# Mutating a nanobody against Malassezia 4a-hydroxytetrahydrobiopterin dehydratase

Target dehydratase: MTTQWADQNCVPCSKKAIRELGLQRLTPDETQTKLQQLEPGWTLMPQPQIGSATTMLPNALQKVYKFRNFATASEFASAIGKEADAQGHHPAILLEWGSVGVWWWSHALEGLHDNDFIMASRTDRLAASAPGLKA

Starting nanobody: ELQLVESGGGLVQAGGSLTVSCAASGSTFSISRSGWSRQAPGKERELVAEITDVDIINYADTVKGRFTISRDNAKNTLYLQMNSLKPEDTAMYYCAAVTDDEPLVIKYDYWGQGTQVTVSG

A model of the two together, with the target as the first chain:
Amino acid sequence: MTTQWADQNCVPCSKKAIRELGLQRLTPDETQTKLQQLEPGWTLMPQPQIGSATTMLPNALQKVYKFRNFATASEFASAIGKEADAQGHHPAILLEWGSVGVWWWSHALEGLHDNDFIMASRTDRLAASAPGLKA
Amino acid sequence: ELQLVESGGGLVQAGGSLTVSCAASGSTFSISRSGWSRQAPGKERELVAEITDVDIINYADTVKGRFTISRDNAKNTLYLQMNSLKPEDTAMYYCAAVTDDEPLVIKYDYWGQGTQVTVSG
Repeated sequence: MTTQWADQNCVPCSKKAIRELGLQRLTPDETQTKLQQLEPGWTLMPQPQIGSATTMLPNALQKVYKFRNFATASEFASAIGKEADAQGHHPAILLEWGSVGVWWWSHALEGLHDNDFIMASRTDRLAASAPGLKA
Repeated sequence: ELQLVESGGGLVQAGGSLTVSCAASGSTFSISRSGWSRQAPGKERELVAEITDVDIINYADTVKGRFTISRDNAKNTLYLQMNSLKPEDTAMYYCAAVTDDEPLVIKYDYWGQGTQVTVSG
């Protein structure tokens, strides 16, 4: 379990914070180390796209959760949304019948930051108590 | 309306270096992201480098370590320094920009006419 991440709160990672604090995205080595601290199932995948992209698509932490039906998957997606609003850090979510795909990345950094690992772990915590989750 | 004009292309020997420039002009604009794409004959356009208004830089794997993107805000100019050039780098190089600061912008809205880079040898 990676409750250490889930017990932390996101910090601002805006363009203003990048400028004023000199924030940098995680290096590949830092990413791999922190990825090992998450529950199984998280992988590095490009952010999702709608249509053809002409910008680069940074990598995100991605995981797919399986649910009994569309309704229970939808409820889980909504719970993630509420958590995202509370923490001020938001994912991309793909909702399909019996399936929720979740991508976390830091938009202004165009890459990964500790916030993404915090939210990945918080997503797993929400999933652990979600009605309809399949093992 | 934002206008982009590239310059600096030309013929260069393999292993050589070249810098291309992109001058941005127009009425009022604020560029949130800009970059360089290239298109070789018979191939699809390929993004090679981009830079955001907070200096986050991304490179295509095919140019990483050889190309350097930069910008000069005072001159509204974007640069691409290309080193260790290979014949495979031969292409029309296009400057592109976005003024929209939305989190999910994945397309460039403004494009230049291109400048030809030809690498021989």

The site has two parts. The nanobody's CDR2 meets a patch of charged and aliphatic target residues: Lys15, Ile18, Arg19, Arg25, Leu109 and Glu110. CDR3 runs along the target's Ser52 to Leu57 loop, pairing backbone with backbone, and also reaches target Lys15, Trp105 and His107. Numbering is sequential along each chain and follows no antibody scheme. All structures and binding outcomes here are predicted, and none is measured.

## Asparagine 58 to alanine

Changing asparagine 58 to alanine in CDR2 is predicted to impair binding relative to the parent, the best design so far. Asn58 hydrogen-bonds to target Arg25 and Glu110 and rests against target Met56, whereas alanine only grazes the methionine. Losing that polar bridge is the likely cost.

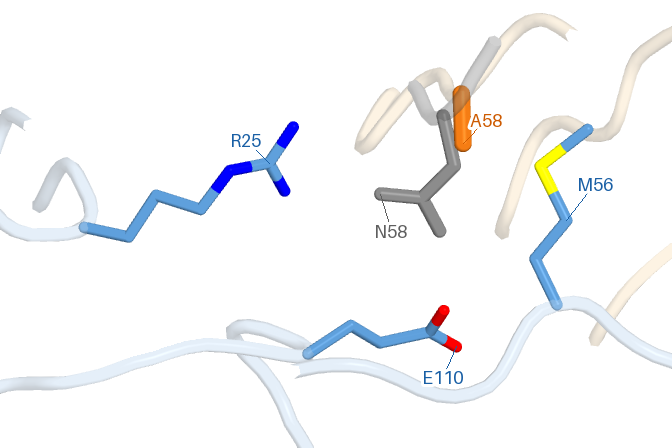
Asparagine 58 (gray, old) to alanine (orange, new), with target Arg25, Met56 and Glu110 in blue. Only one of the repeated predictions is pictured each time, with dashes for its possible hydrogen bonds; the text counts only contacts that most of the models share.

## Valine 54 to leucine, asparagine 58 to arginine, proline 103 to alanine

With valine 54 to leucine, asparagine 58 to arginine and proline 103 to alanine, the mutant scores far below the parent and cannot be placed reliably. In the parent, Val54 nestles against target Lys15, Ile18 and Arg19, and CDR3's Pro103 against target His107. The new arginine could repel target Arg25, but the three effects cannot be separated.

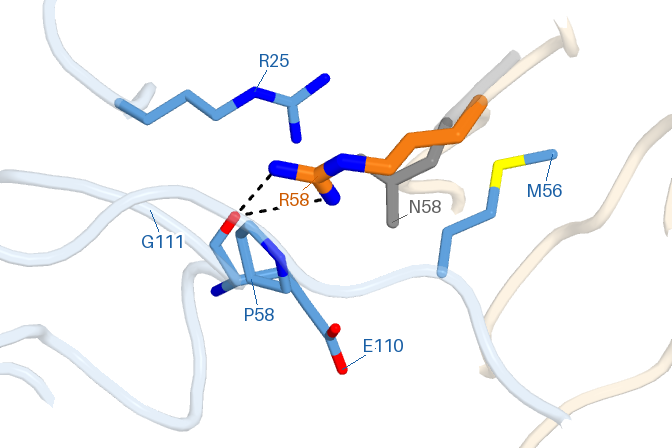
Asparagine 58 to arginine, near target Arg25, Met56 and Glu110.

## Valine 54 to tryptophan, isoleucine 56 to valine, isoleucine 57 to glutamate

Valine 54 to tryptophan, isoleucine 56 to valine and isoleucine 57 to glutamate, all in CDR2, are together predicted to impair binding severely. No dependable complex emerges. Tryptophan may crowd the target helix around Ile18, while valine may reach target Leu109 and Glu110 less well than Ile56 does.

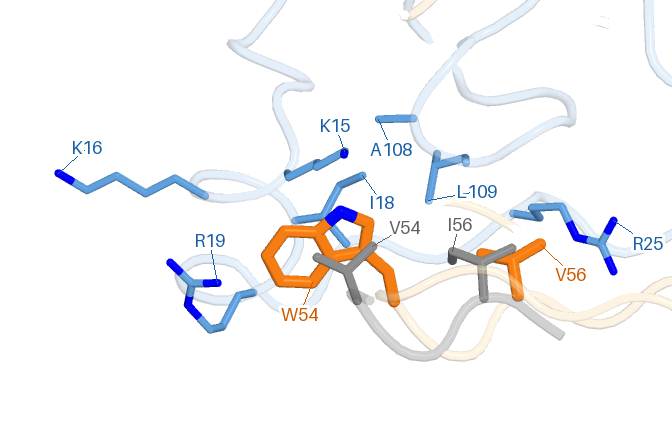
Valine 54 to tryptophan and isoleucine 56 to valine, with target Lys15, Ile18, Arg19 and Leu109.

## Threonine 52 to leucine, valine 54 to phenylalanine, isoleucine 56 to lysine

Combining threonine 52 to leucine, valine 54 to phenylalanine and isoleucine 56 to lysine gives a mutant that scores far below the parent, with an uncertain placement. Thr52 only skims target Glu110, so suspicion falls on the other two: a bulky ring against the target helix, and a charge where Ile56 meets target Leu109.

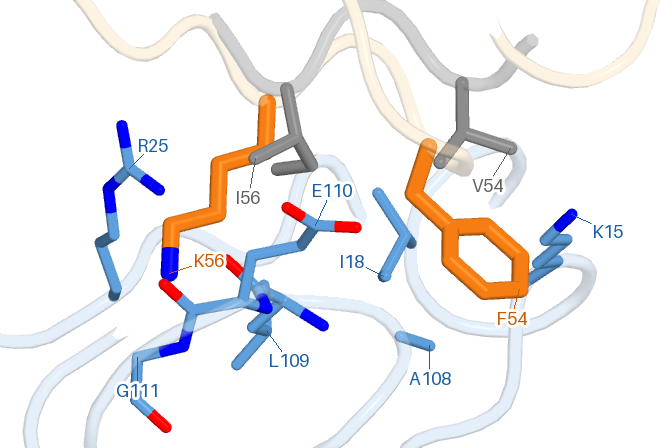
Valine 54 to phenylalanine and isoleucine 56 to lysine, laid onto the parent's pose beside target Ile18, Leu109 and Glu110.

## Valine 105 to asparagine

In CDR3, valine 105 to asparagine leaves predicted binding about the same, and the parent stays. The side chain trades a glancing contact with target Thr55 for one with target Ile50. The binder's Leu104 gains a backbone hydrogen bond to that isoleucine, with no evident benefit.

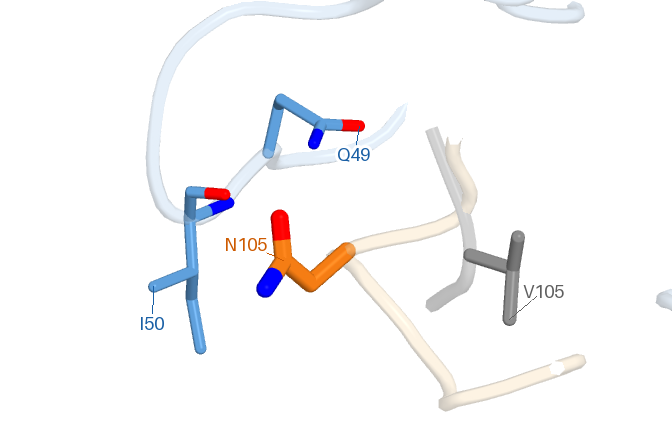
Valine 105 to asparagine, with the parent laid onto the new pose near target Gln49 and Ile50.

## Tyrosine 108 to glycine

The tyrosine 108 to glycine mutant scores below the parent. This CDR3 tyrosine lies against target Thr54 and Thr55 and makes a backbone hydrogen bond with the former. Glycine holds neither, and the binder's Ile106 loses its backbone bond to target Thr54, suggesting that the ring steadies the paired loops.

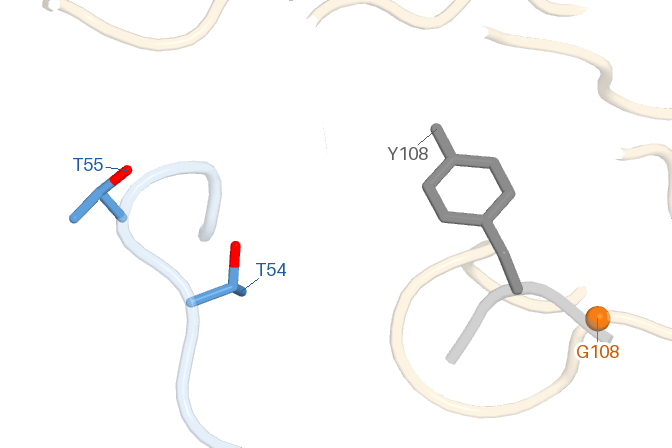
Tyrosine 108 to glycine, beside target Thr54 and Thr55.

## Tyrosine 108 to histidine

Mutating tyrosine 108 to histidine is also predicted to impair binding. Histidine makes no lasting target contact, and the same Ile106 bond disappears, although framework Leu47 gains contact with target Thr54. A smaller, more polar ring apparently cannot stand in for tyrosine.

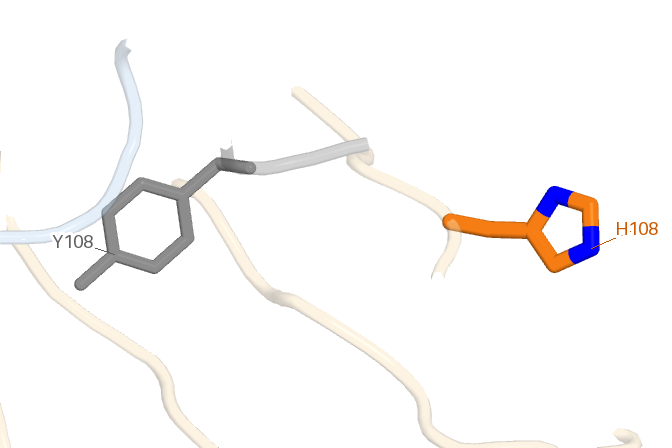
Tyrosine 108 to histidine, with the parent laid onto the new pose and no target residue close enough to draw.

## Isoleucine 57 to threonine

Isoleucine 57 to threonine scores level with the parent and is not kept. Both residues hydrogen-bond to target Arg25 through the backbone, which probably explains the tolerance.

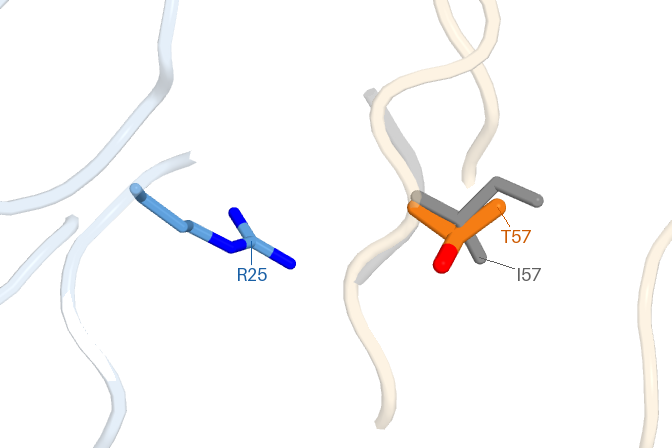
Isoleucine 57 to threonine, beside target Arg25.

## Tyrosine 59 to histidine

Changing tyrosine 59 to histidine makes little difference to predicted binding, so the parent stands. At this edge of CDR2, either ring merely brushes target Met56.

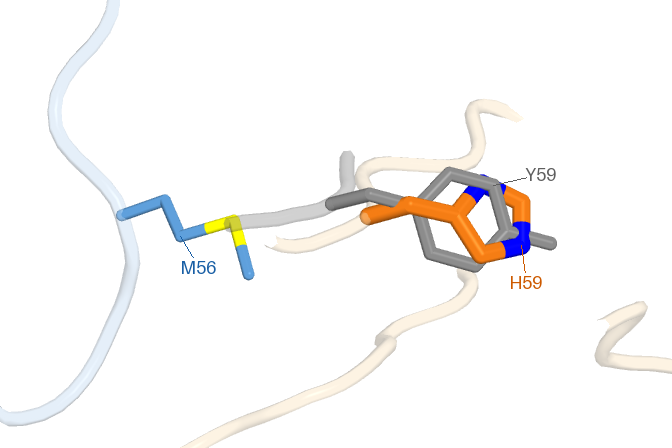
Tyrosine 59 to histidine, near target Met56.

## Arginine 33 to lysine

In CDR1, arginine 33 to lysine is predicted to improve binding, and the mutant becomes the parent. Lysine keeps the salt bridge to target Glu110 but releases target Thr55, which the binder's Glu50 now contacts. The slimmer cation may fit better here, even though Ile106 loses its backbone bond to target Thr54.

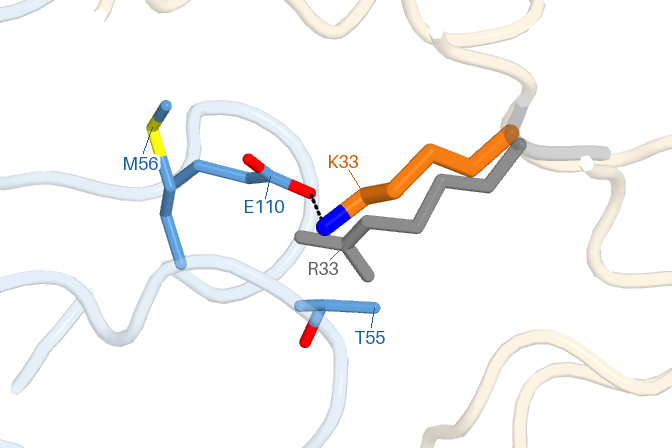
Arginine 33 to lysine, with target Thr55, Met56 and Glu110.

## Isoleucine 56 to proline

The isoleucine 56 to proline mutant scores far below the parent and finds no convincing position on the target. Proline removes the side chain lying against target Leu109 and Glu110 and constrains the backbone. Either effect could unseat CDR2.

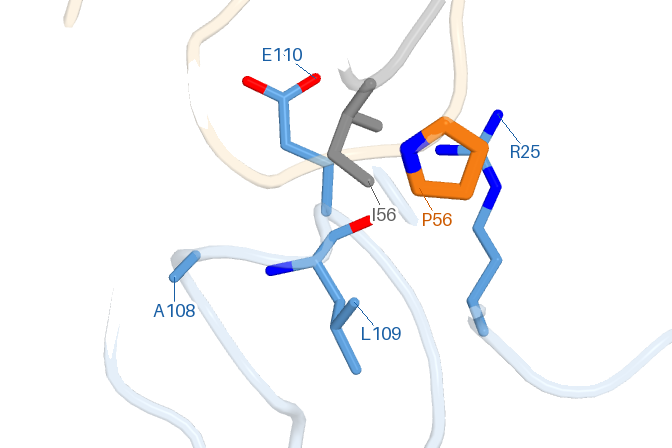
Isoleucine 56 to proline, laid onto the parent's pose near target Arg25, Leu109 and Glu110.

## Isoleucine 106 to threonine

Isoleucine 106 to threonine scores above the parent and is carried forward. In this parent's model, Ile106 sits against target His107. Threonine instead makes a backbone hydrogen bond with target Gln49, as does the binder's Leu104, while Pro103 takes over the histidine contact. A smaller, polar residue seems to let CDR3 settle differently.

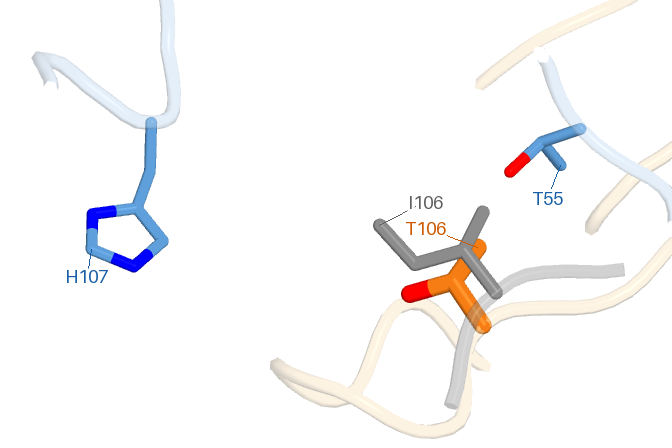
Isoleucine 106 to threonine, with target Thr55 and His107.

## Serine 34 to methionine

With serine 34 to methionine, predicted binding is essentially unchanged, and the mutation is dropped. Neither residue at this CDR1 position engages the target consistently. Framework Leu47 loses contact with target Thr54 at no apparent cost.

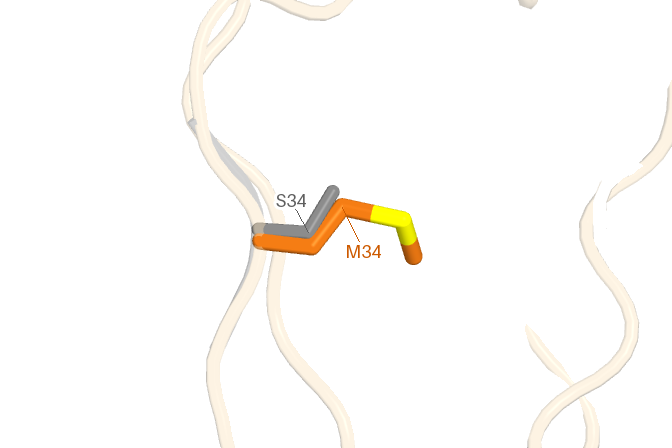
Serine 34 to methionine, with no target residue close enough to draw.

## Serine 32 to arginine, aspartate 53 to serine, leucine 104 to phenylalanine

Together, serine 32 to arginine, aspartate 53 to serine and leucine 104 to phenylalanine are predicted to impair binding greatly, leaving the docking unresolved. Target Lys15 loses its salt-bridge partner Asp53 and may face a new positive charge from CDR1. Phenylalanine could also disturb Leu104's fit against target Pro48 and Ile50.

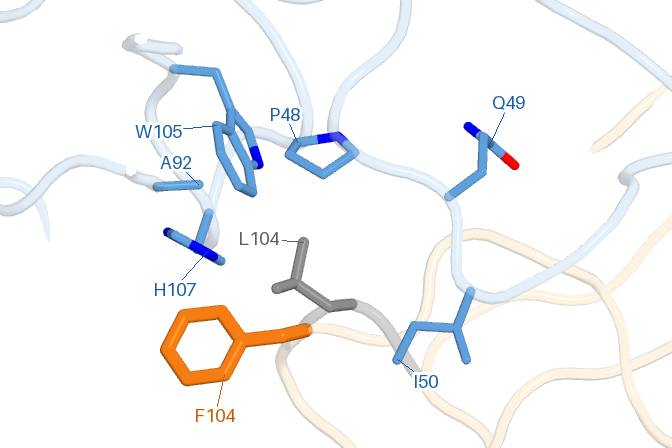
Leucine 104 to phenylalanine, among target Pro48, Gln49, Ile50 and Trp105.

## Aspartate 53 to glutamine, valine 54 to glutamine, isoleucine 56 to leucine

The mutant carrying aspartate 53 to glutamine, valine 54 to glutamine and isoleucine 56 to leucine scores far below the parent. Its modelled position is too uncertain for reading contacts. Plausibly, CDR2 cannot afford to lose the charge facing target Lys15 while both of its neighbouring hydrophobic contacts change.

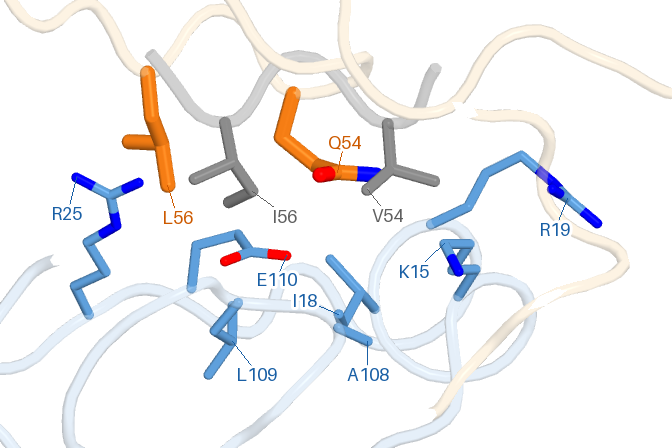
Valine 54 to glutamine and isoleucine 56 to leucine, with target Lys15, Ile18, Arg19 and Leu109.

## Serine 30 to arginine, lysine 33 to arginine, threonine 106 to isoleucine

Serine 30 to arginine, lysine 33 to arginine and threonine 106 to isoleucine are jointly predicted to impair binding sharply. Arg33 and Ile106 both lean on target Thr55, while CDR3 loses packing against target Pro48 and His107. Position 30 stays clear of the target, so reversing the two earlier gains is the likelier cause, though Arg30 may contribute.

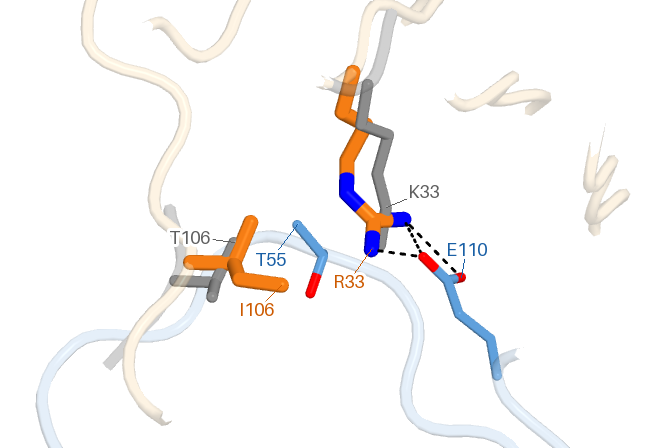
Threonine 106 to isoleucine and lysine 33 to arginine, with target Thr55 and Glu110.

## Valine 54 to leucine, isoleucine 57 to proline, leucine 104 to glycine

With valine 54 to leucine, isoleucine 57 to proline and leucine 104 to glycine, the design scores far below the parent. Leu54 keeps valine's partners, and Pro57 keeps the backbone bond to target Arg25. Gly104 gives up leucine's packing and hydrogen bonds along target Pro48 to Ile50, and the binder's Asp53 loses packing against target Lys15. These contacts do not single out a culprit.

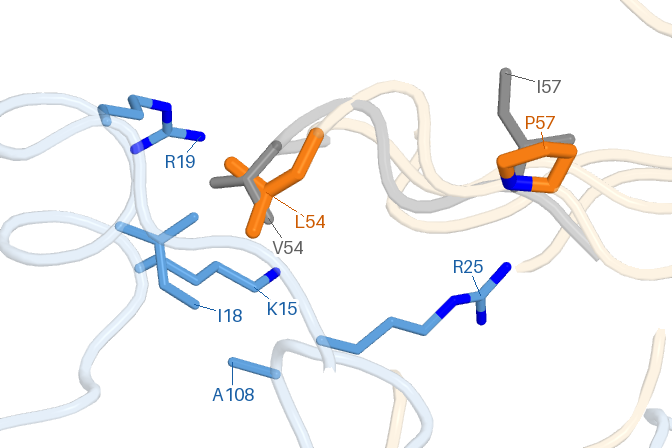
Valine 54 to leucine and isoleucine 57 to proline, with target Lys15, Ile18, Arg19 and Arg25.

## Valine 98 to arginine, leucine 104 to glycine, valine 105 to lysine

Valine 98 to arginine, leucine 104 to glycine and valine 105 to lysine, all in CDR3, are together predicted to improve binding, and all are kept. Gly104 exchanges leucine's contacts for a backbone hydrogen bond with target Gln47. Lys105 abandons valine's contact with target Ile50 and, like Arg98, only grazes target Thr55. Elsewhere, binder Lys33, Asp101 and Thr106 gain packing against target Glu110, Lys15 and Ala53, respectively.

The loop seems to reseat, though no single mutation can take the credit. Since Gly104 is acceptable here, the previous mutant's trouble may lie in its CDR2 mutations or in the combination.

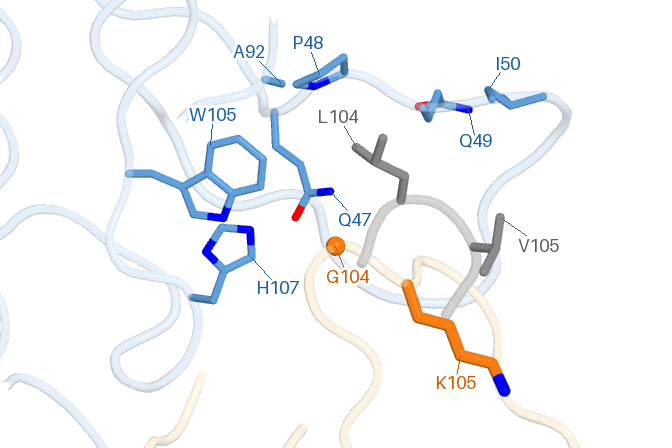
Leucine 104 to glycine and valine 105 to lysine, with target Gln47, Pro48, Gln49 and Ile50.

## The resulting nanobody and what the target wants

Best design: ELQLVESGGGLVQAGGSLTVSCAASGSTFSISKSGWSRQAPGKERELVAEITDVDIINYADTVKGRFTISRDNAKNTLYLQMNSLKPEDTAMYYCAARTDDEPGKTKYDYWGQGTQVTVSG

It carries arginine 33 to lysine, valine 98 to arginine, leucine 104 to glycine, valine 105 to lysine and isoleucine 106 to threonine. It scores far above the starting nanobody, and its interface is predicted with confidence.

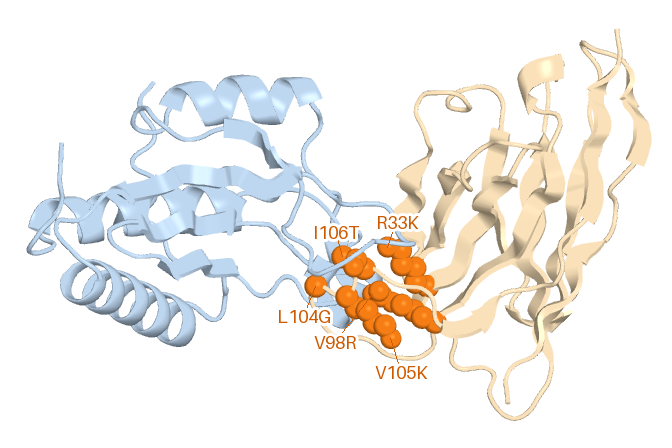
The final complex, with the target pale blue, the binder pale orange and the mutated side chains as orange spheres.

The predictions favor keeping CDR2's chemistry. That means an acid at 53 for target Lys15 and Arg19, compact branched hydrophobes at 54 and 56 for target Ile18 and Leu109, and asparagine at 58 to bridge target Arg25 and Glu110. Around this core, the binder's Asp101 also pairs with target Lys15, and lysine at 33 is preferred to arginine opposite target Glu110.

In CDR3, they favor threonine at 106, whose backbone pairs with target Thr54 and Thr55 in the final model, and tyrosine at 108 against the same threonines. Framework Leu47 and Trp111 add packing on that target loop. Arg98, Gly104 and Lys105 are supported only as a set, while positions 34, 57 and 59 each tolerate the single substitution tried.

The predictions argue against proline at 56, alanine at 58 and shrinking Tyr108. They also discourage combined mutations that reach into CDR2: every mutant altering Val54 scores far below its parent, although that position is never changed alone.